# Minibinder mutations against phosphoribosylpyrophosphate synthetase

The target is a bacterial phosphoribosylpyrophosphate synthetase, possibly a single domain of it.

Target sequence: MSIHAYRTVAEAVRALEQRGFTANFELIGKTFRAVESGKTFAPGDLTIVEHHRFEGASDPEELAVVYAIQAKDGTRGTLVDAYGVYANPDLSAFLKDVSIQEDRAA

Starting binder: NRVSRNKLIRILRKFLRKIKKKIKKVKIKKEEASKYSRFLNLFTRAEKYLLELEDSEEDTVPEKTAKKIMKTLKKLYKAYLEIAQ

Folding the sequences together gives this model.
Amino acid sequence: MSIHAYRTVAEAVRALEQRGFTANFELIGKTFRAVESGKTFAPGDLTIVEHHRFEGASDPEELAVVYAIQAKDGTRGTLVDAYGVYANPDLSAFLKDVSIQEDRAA
Amino acid sequence: NRVSRNKLIRILRKFLRKIKKKIKKVKIKKEEASKYSRFLNLFTRAEKYLLELEDSEEDTVPEKTAKKIMKTLKKLYKAYLEIAQ
């Protein structure tokens, strides 16, 4: 059973970077990109490998999710977003068409 | 050529504490969600740098690392201003 391996978003991102997810992804408008390279990706280029949700004690502004994402070109990176009242609806729409990896049992 | 690790830690801790208080005072509109996402990504990156410095055994870091950290803090403050205005 896996109960939060990470207490904070930053701890999760750091751990994922040590596992090779070193790019920083972001959605600007409707454009999904790797910040460092400027390279853009369509939903079909991407797979969500895993994700981690975080809850603040009493403040909805502290609701965050970290996605570990792999692109077809070999780029691996992380994406941080809010969920709940501050969730980015453009990101939700974009991720709707992104494949999700499910083999975490082994 | 190299910068004090403890000085950077103090700068990061103070800055992150201040920006967290500031962002809590902002009422974020639905159409500003992408700006908040950018702020959150930058905030997370700054927190990650702090964790790395806290775990380091070295007393100093390369100047280029310090510049990268300071550049991230500058971007983070600008991202906050874009939401607050």
């Amino acid at each position: 059973m896996s109960i939060h391996a990470y207490r904070t978003v930053a701890e999760a991102v750091r751990a994922l970077e040590q596992r090779g997810f070193t790019a920083n992804f972001e959605l600007i408008g409707k454009t999904f990109r790797a910040v460092e390279s400027g390279k853009t990706f369509a939903p079909g280029d991407l797979t969500i490998v895993e994700h981690h949700r975080f809850e603040g004690a009493s403040d909805p502004e502290e609701l965050a999710v970290v996605y570990a994402i792999q692109a077809k070109d070999g780029t691996r990176g992380t994406l941080v977003d809010a969920y709940g009242v501050y969730a980015n609806p453009d990101l939700s729409a974009f991720l709707k068409d992104v494949s999700i990896q499910e083999d975490r049992a082994a | 050529n190299r910068v004090s690790r403890n000085k950077l830690i103090r700068i990061l801790r103070k800055f992150l504490r201040k920006i967290k208080k500031k962002i809590k005072k902002v009422k974020i509109k639905k159409e500003e969600a992408s700006k908040y996402s950018r702020f959150l990504n930058l905030f997370t990156r700054a927190e990650k740098y702090l964790l790395e410095l806290e775990d380091s055994e070295e007393d100093t870091v390369p100047e280029k690392t310090a510049k990268k950290i300071m550049k991230t803090l500058k971007k983070l403050y600008k991202a906050y201003l874009e939401i607050a205005q």

The structures here are modeled, so read every binding effect as a prediction, not a measurement.

## Trial 1

What would you expect from applying A33Y and Y36F to the starting binder?

Result: Expect stronger binding, and both mutations enter the working design. In the binder's helix 2, Ala33 only grazes the target loop from Tyr86 to Pro89. Tyr33 rests against target Val85, Tyr86 and Pro89 and hydrogen-bonds to the Val85 backbone. Binder Phe36 keeps its predecessor's contacts with target Ala82 and Tyr86 and adds Glu61. Fuller coverage of this loop probably helps, though neither mutation is tested alone.

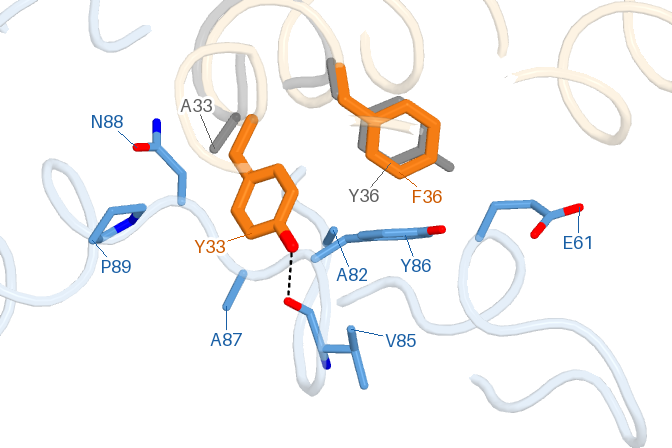
A33Y and Y36F near target Ala82, Val85, Tyr86 and Pro89, with old side chains gray, new ones orange and target residues blue. Dashes in these pictures mark polar contacts in a single prediction; the text follows the consensus of the predictions, so the two can differ.

## Trial 2

Where does L42F land relative to the working design?

Result: Above it in predicted binding, so it is kept. Leu42 in helix 2 makes no lasting target contact, while Phe42 just reaches target Asn24 and Glu26. The ring may cover more of that strand, but such light contact explains little.

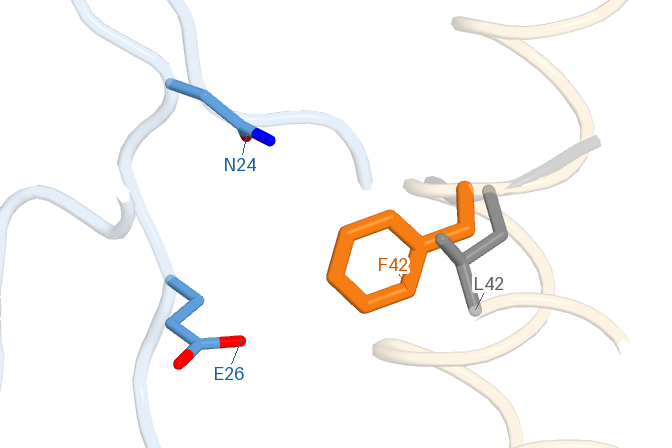
L42F beside target Asn24 and Glu26.

## Trial 3

Is the variant with R45K and Y77K a stronger binder than the working design?

Result: No, it is predicted to be far weaker. Arg45 in helix 2 forms a salt bridge with target Glu17 and hydrogen bonds with Asn24 and Thr78. Lys45, shorter and with fewer hydrogen-bond donors, holds none of them here, a plausible cause. Position 77 in helix 3 has no steady target contact either way.

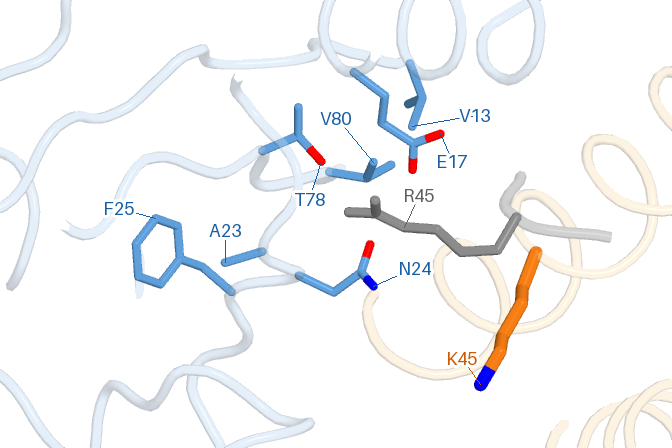
R45K among target Glu17, Asn24 and Thr78.

## Trial 4

What would you expect from S34G and K48A, both in helix 2?

Result: Expect weaker binding. Binder Lys48 lies along target Val13, Arg14 and Glu17, pairing with the Glu17 charge, whereas Ala48 touches only Val13. Losing that salt bridge may be costly in this setting. Ser34 skims target Asn88 and Asp90, and Gly34 only Asn88.

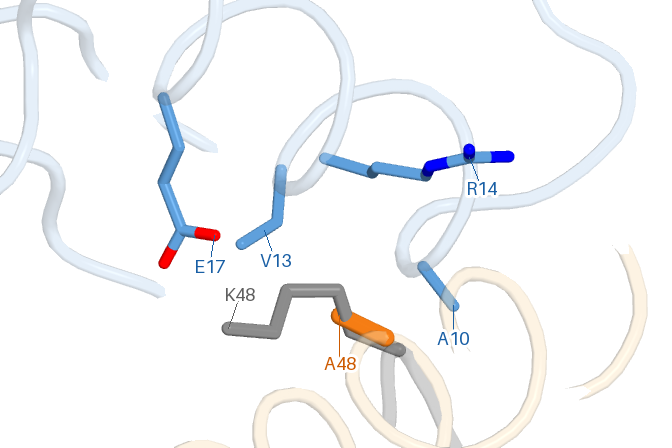
K48A facing target Val13, Arg14 and Glu17.

## Trial 5

Where does F43K land relative to the working design?

Result: On par in predicted binding, and it is not kept. Neither side chain at this helix 2 position engages the target, which may explain the tolerance, although binder Leu40 loses contact with target Val80 and Asp81.

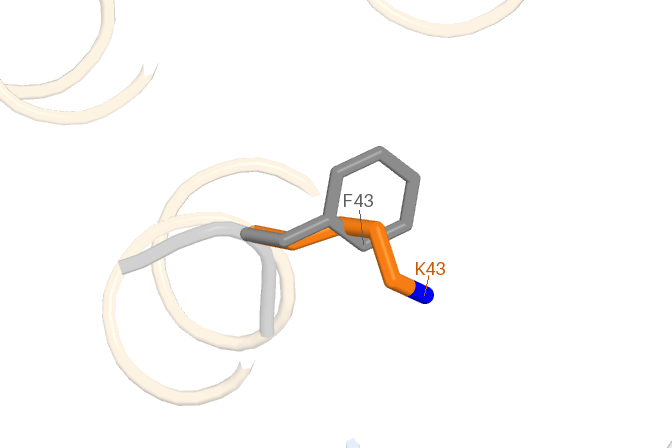
F43K, with no target residue close enough to draw.

## Trial 6

Does combining L40H with R45L give a stronger binder?

Result: No, predicted binding is far weaker, and the binder cannot be placed reliably. Leu40 in helix 2 had nestled against target Ala64, Val80, Asp81 and Ala82. Polar histidine may suit that mostly nonpolar patch poorly, and leucine cannot make the polar bonds of binder Arg45. Either could be responsible.

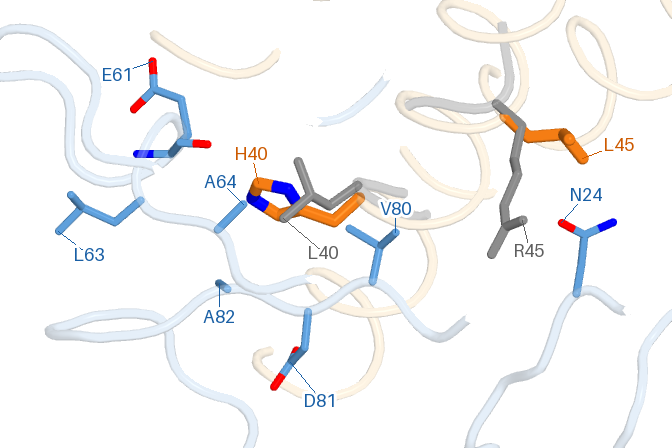
L40H and R45L with target Asn24, Ala64, Val80 and Ala82.

## Trial 7

What would you expect from K48R with K75W?

Result: Expect much weaker binding. Binder Arg48 retains the salt bridge to target Glu17 but leaves Val13. In helix 3, Trp75 lacks the faint contact Lys75 had with target Val35. Binder Leu40 also slips off target Val80 and Asp81. These modest changes do not clearly account for so large a drop.

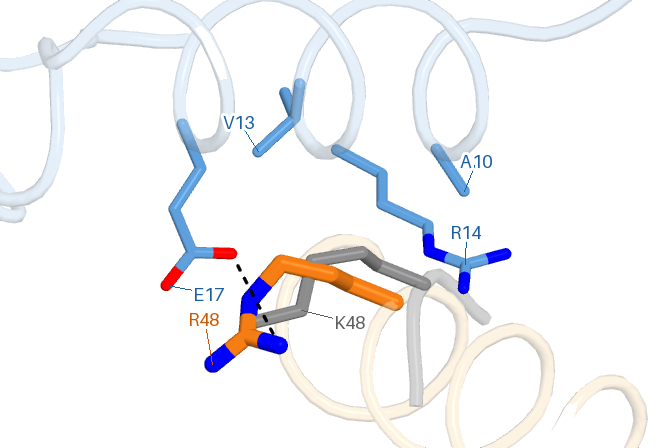
K48R beside target Val13, Arg14 and Glu17.

## Trial 8

Where does the variant with R38Q and L40F land?

Result: Far below the working design in predicted binding, with no trustworthy model of the complex. Neutral glutamine cannot reproduce the salt bridge from Arg38, in helix 2, to target Glu26. Binder Phe40 may also be too bulky for the patch around target Val80. Their effects cannot be separated.

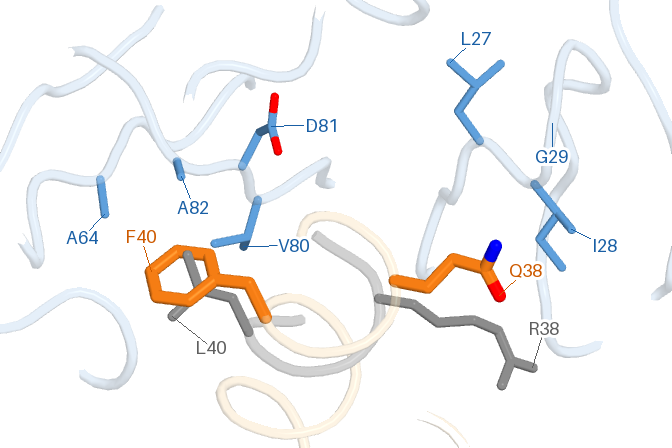
R38Q and L40F with target Ile28, Ala64, Val80 and Ala82.

## Trial 9

Is the E52Q variant a stronger binder than the working design?

Result: No, it is predicted to be weaker. Glu52 in helix 2 leans on target Arg14 near the like charge of Glu17. Gln52 keeps the contact and removes the repulsion, but also gives up a charge complementary to Arg14. Binder Asn41 trades a hydrogen bond to target Asn24 for one to the Val80 backbone. The contacts leave the cause unclear.

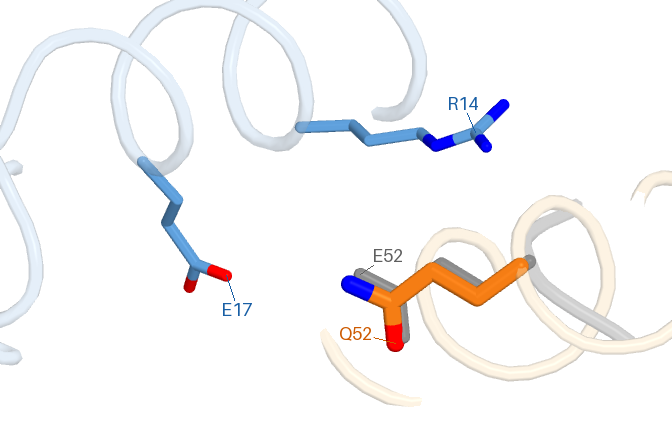
E52Q near target Arg14 and Glu17.

## Trial 10

What would you expect from I23F, R45K and K71R together?

Result: Expect much weaker binding. Binder Lys45 again loses arginine's bonds to target Glu17, Asn24 and Thr78, and binder Arg38 parts from target Glu26. In helix 1, Phe23 gains contacts with target Asp59, Pro60 and Leu63, evidently without compensating. Position 71 in helix 3 stays unengaged.

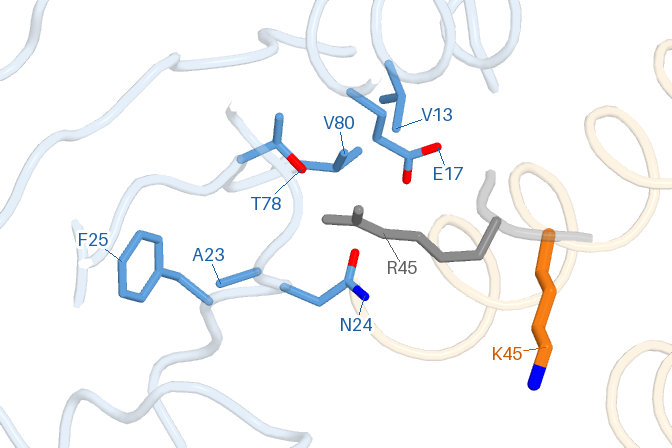
R45K with target Glu17, Asn24 and Thr78.

## Trial 11

Where does the variant with L12V, K48A and K71R land?

Result: Below the working design in predicted binding. Binder Ala48 touches target Val13 and Arg14, but the Glu17 salt bridge is gone and binder Glu52 leaves Arg14, as in trial 4. Binder positions 12 and 71 make no steady target contact, so K48A is the likeliest cause.

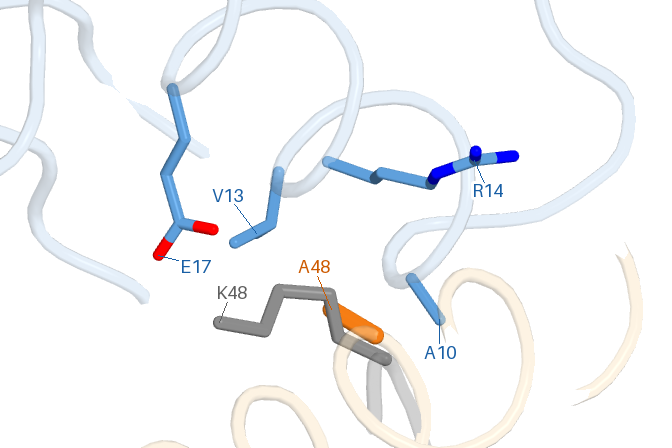
K48A against target Val13, Arg14 and Glu17.

## Trial 12

Does combining I23F, R45K and K48A give a stronger binder?

Result: Yes, it is predicted to be stronger, and all three join the working design. Both binder positions 45 and 48 give up salt bridges to target Glu17. This time, however, Lys45 settles against target Asn24 and Thr78 and hydrogen-bonds to the backbone of Phe25 and Thr78. Ala48 meets target Val13 and Arg14, while Phe23 merely brushes Glu61. Binder Asn41 gains hydrogen bonds to the backbone of target Phe25 and Val80.

Trial 10 shares I23F and R45K but retains Lys48. Perhaps the small alanine lets helix 2 seat differently, bringing Lys45 within reach of the target's strands. Mutations that fare poorly in separate variants can work together.

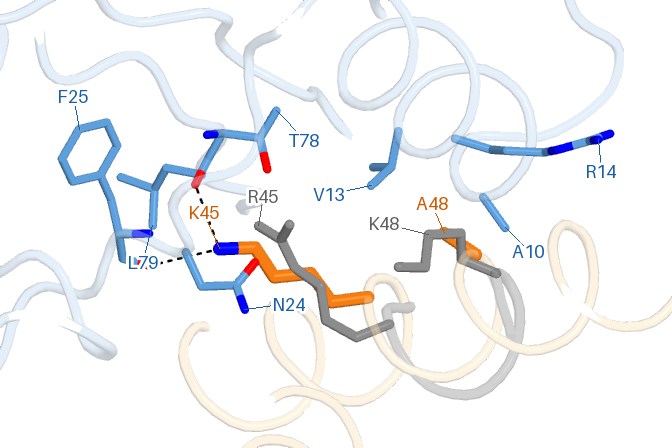
R45K and K48A with target Val13, Arg14, Asn24, Phe25 and Thr78.

## Trial 13

What would you expect from L51W with K75R?

Result: Expect much weaker binding. Leu51 in helix 2 fits against target Ala10 and Glu11, whereas Trp51 finds no stable contact, possibly because it is too large. Binder Lys75 now has a salt bridge to target Glu26, which Arg75 loses while still touching Val35. Both losses could matter.

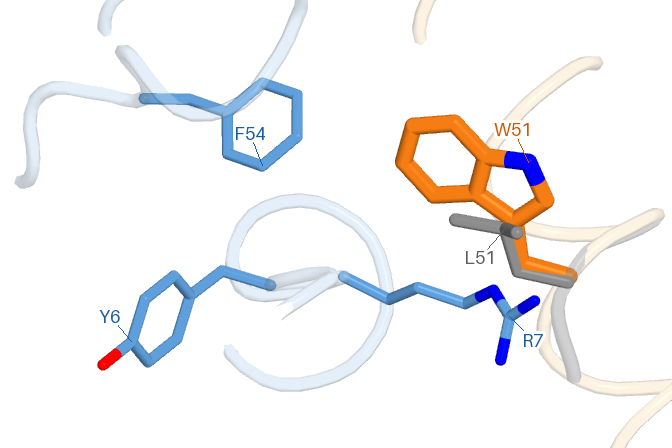
L51W near target Tyr6, Arg7 and Phe54, with the old binder laid onto the new pose.

## Trial 14

Where does E52Q land relative to the current working design?

Result: On par in predicted binding, and it is not kept. Binder Glu52 now forms a salt bridge with target Arg14 and a hydrogen bond with Gln18. Gln52 still leans on Arg14 but hydrogen-bonds to target Glu17 instead, apparently an even trade.

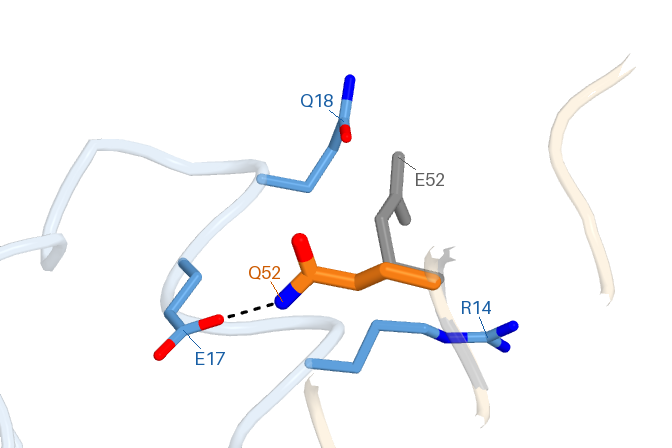
E52Q among target Arg14, Glu17 and Gln18.

## Trial 15

Is the variant with S34Y, S37N and N41M a stronger binder?

Result: No, it is predicted to be far weaker. In helix 2, Tyr34 reaches target Ile28, and Asn37 keeps serine's hydrogen bond to target Asp81 while adding one to Asn88. Met41 touches target Asn24 and Val35 but cannot replace asparagine's hydrogen bonds to the Phe25 and Val80 backbone. That loss is a likely cause, though it is not isolated.

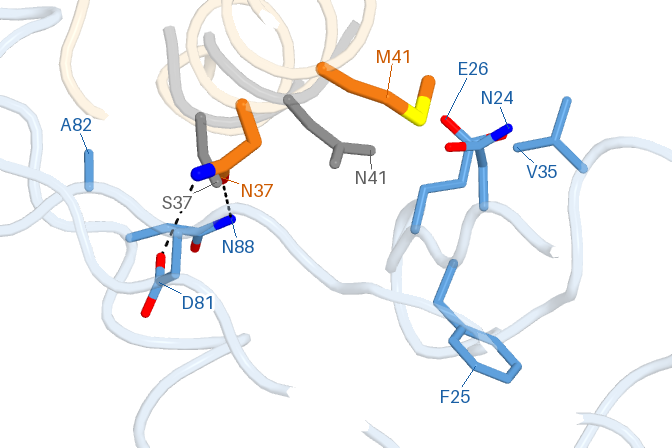
S37N and N41M with target Asn24, Phe25, Val35, Asp81 and Asn88.

## Trial 16

What would you expect from Y33F with K45Q?

Result: Expect much weaker binding. Binder Phe33 keeps contact with target Tyr86 and adds Val85. Binder Gln45 still touches target Asn24 but lacks lysine's hydrogen bonds to the Phe25 and Thr78 backbone. The shorter, uncharged side chain is the likelier cause.

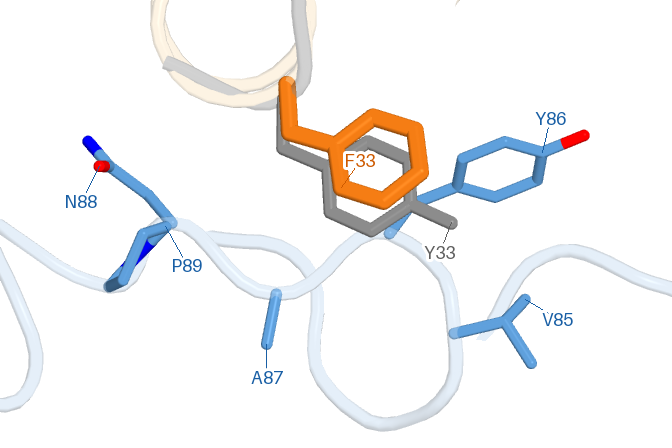
Y33F beside target Val85 and Tyr86.

## Trial 17

Where does E52Q combined with T72V land?

Result: Above the working design in predicted binding, so both are kept. Binder Gln52 stays against target Arg14 without the salt bridge or the Gln18 hydrogen bond, and binder Lys45 gains a hydrogen bond to target Thr78. Since E52Q alone is neutral in trial 14, the gain seems to depend on T72V in helix 3. Yet valine, like threonine, only skims target Asn24, so its contacts do not show why.

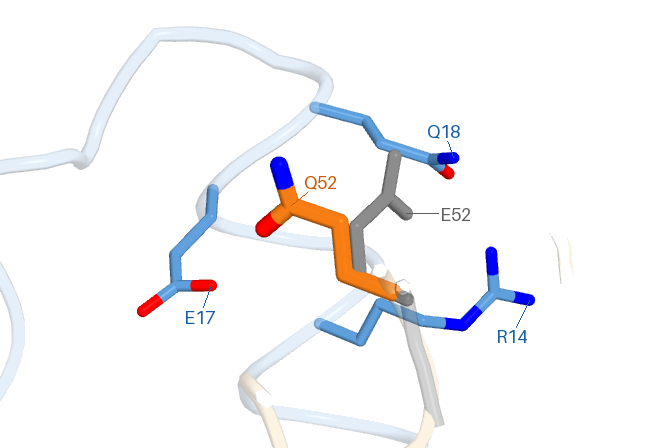
E52Q with target Arg14, Glu17 and Gln18.

## Trial 18

Do S34G, F43K and K71R together give a stronger binder?

Result: No, predicted binding is about equal, and none is kept. Binder Gly34 grazes target Asn88, Lys43 has no steady partner, and Arg71 rests on target Val35 just as lysine does. So little change in contacts fits the outcome.

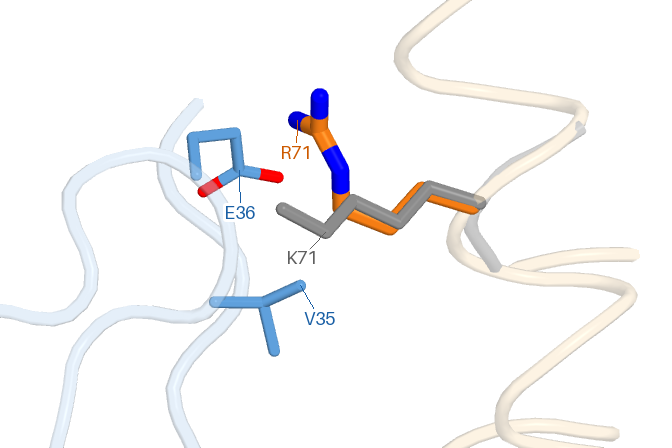
K71R near target Val35 and Glu36.

## What the target wants from a binder

The best design comes from trial 17 and carries I23F, A33Y, Y36F, L42F, R45K, K48A, E52Q and T72V. It is predicted to bind far better than the start, with a confidently modeled interface.

Final binder: NRVSRNKLIRILRKFLRKIKKKFKKVKIKKEEYSKFSRFLNFFTKAEAYLLQLEDSEEDTVPEKTAKKIMKVLKKLYKAYLEIAQ

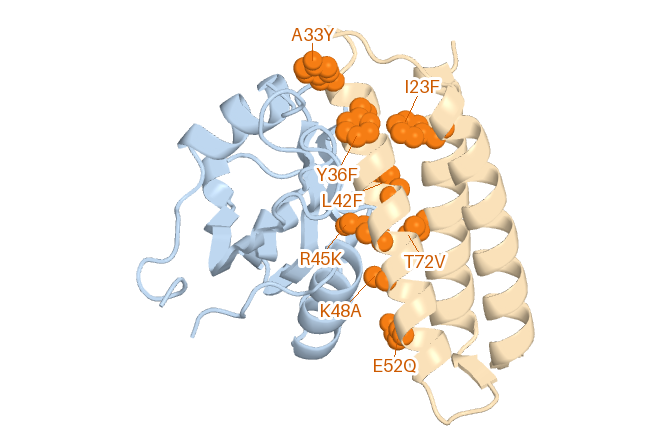
The final complex, with the target pale blue, the binder pale orange and side chains that differ from the start as orange spheres.

The predictions favor an interface carried by the binder's helix 2. It presents aromatic rings at 33 and 36 to target Tyr86, and another at 42 to Glu26 and Val35. Moderately sized leucines suit 40, by target Val80, and 51, by target Ala10. Binder Asn41 hydrogen-bonds to the target's strand backbone. Position 45 favors a long, positive hydrogen-bond donor near target Asn24 and Thr78: arginine when 48 is lysine, or lysine when 48 is alanine, as tested alongside Phe23. Binder Gln52 is favored together with Val72.

Around this core, binder Arg38 and Lys75 pair with target Glu26, and binder Asp55 with target Arg14. Binder position 43 appears tolerant.

The predictions argue against rings at 40 or 51, a nonpolar residue at 41, uncharged residues at 38 or 45, and replacing Lys75. Each warning comes from mutations made in combination, so none is established for a single position.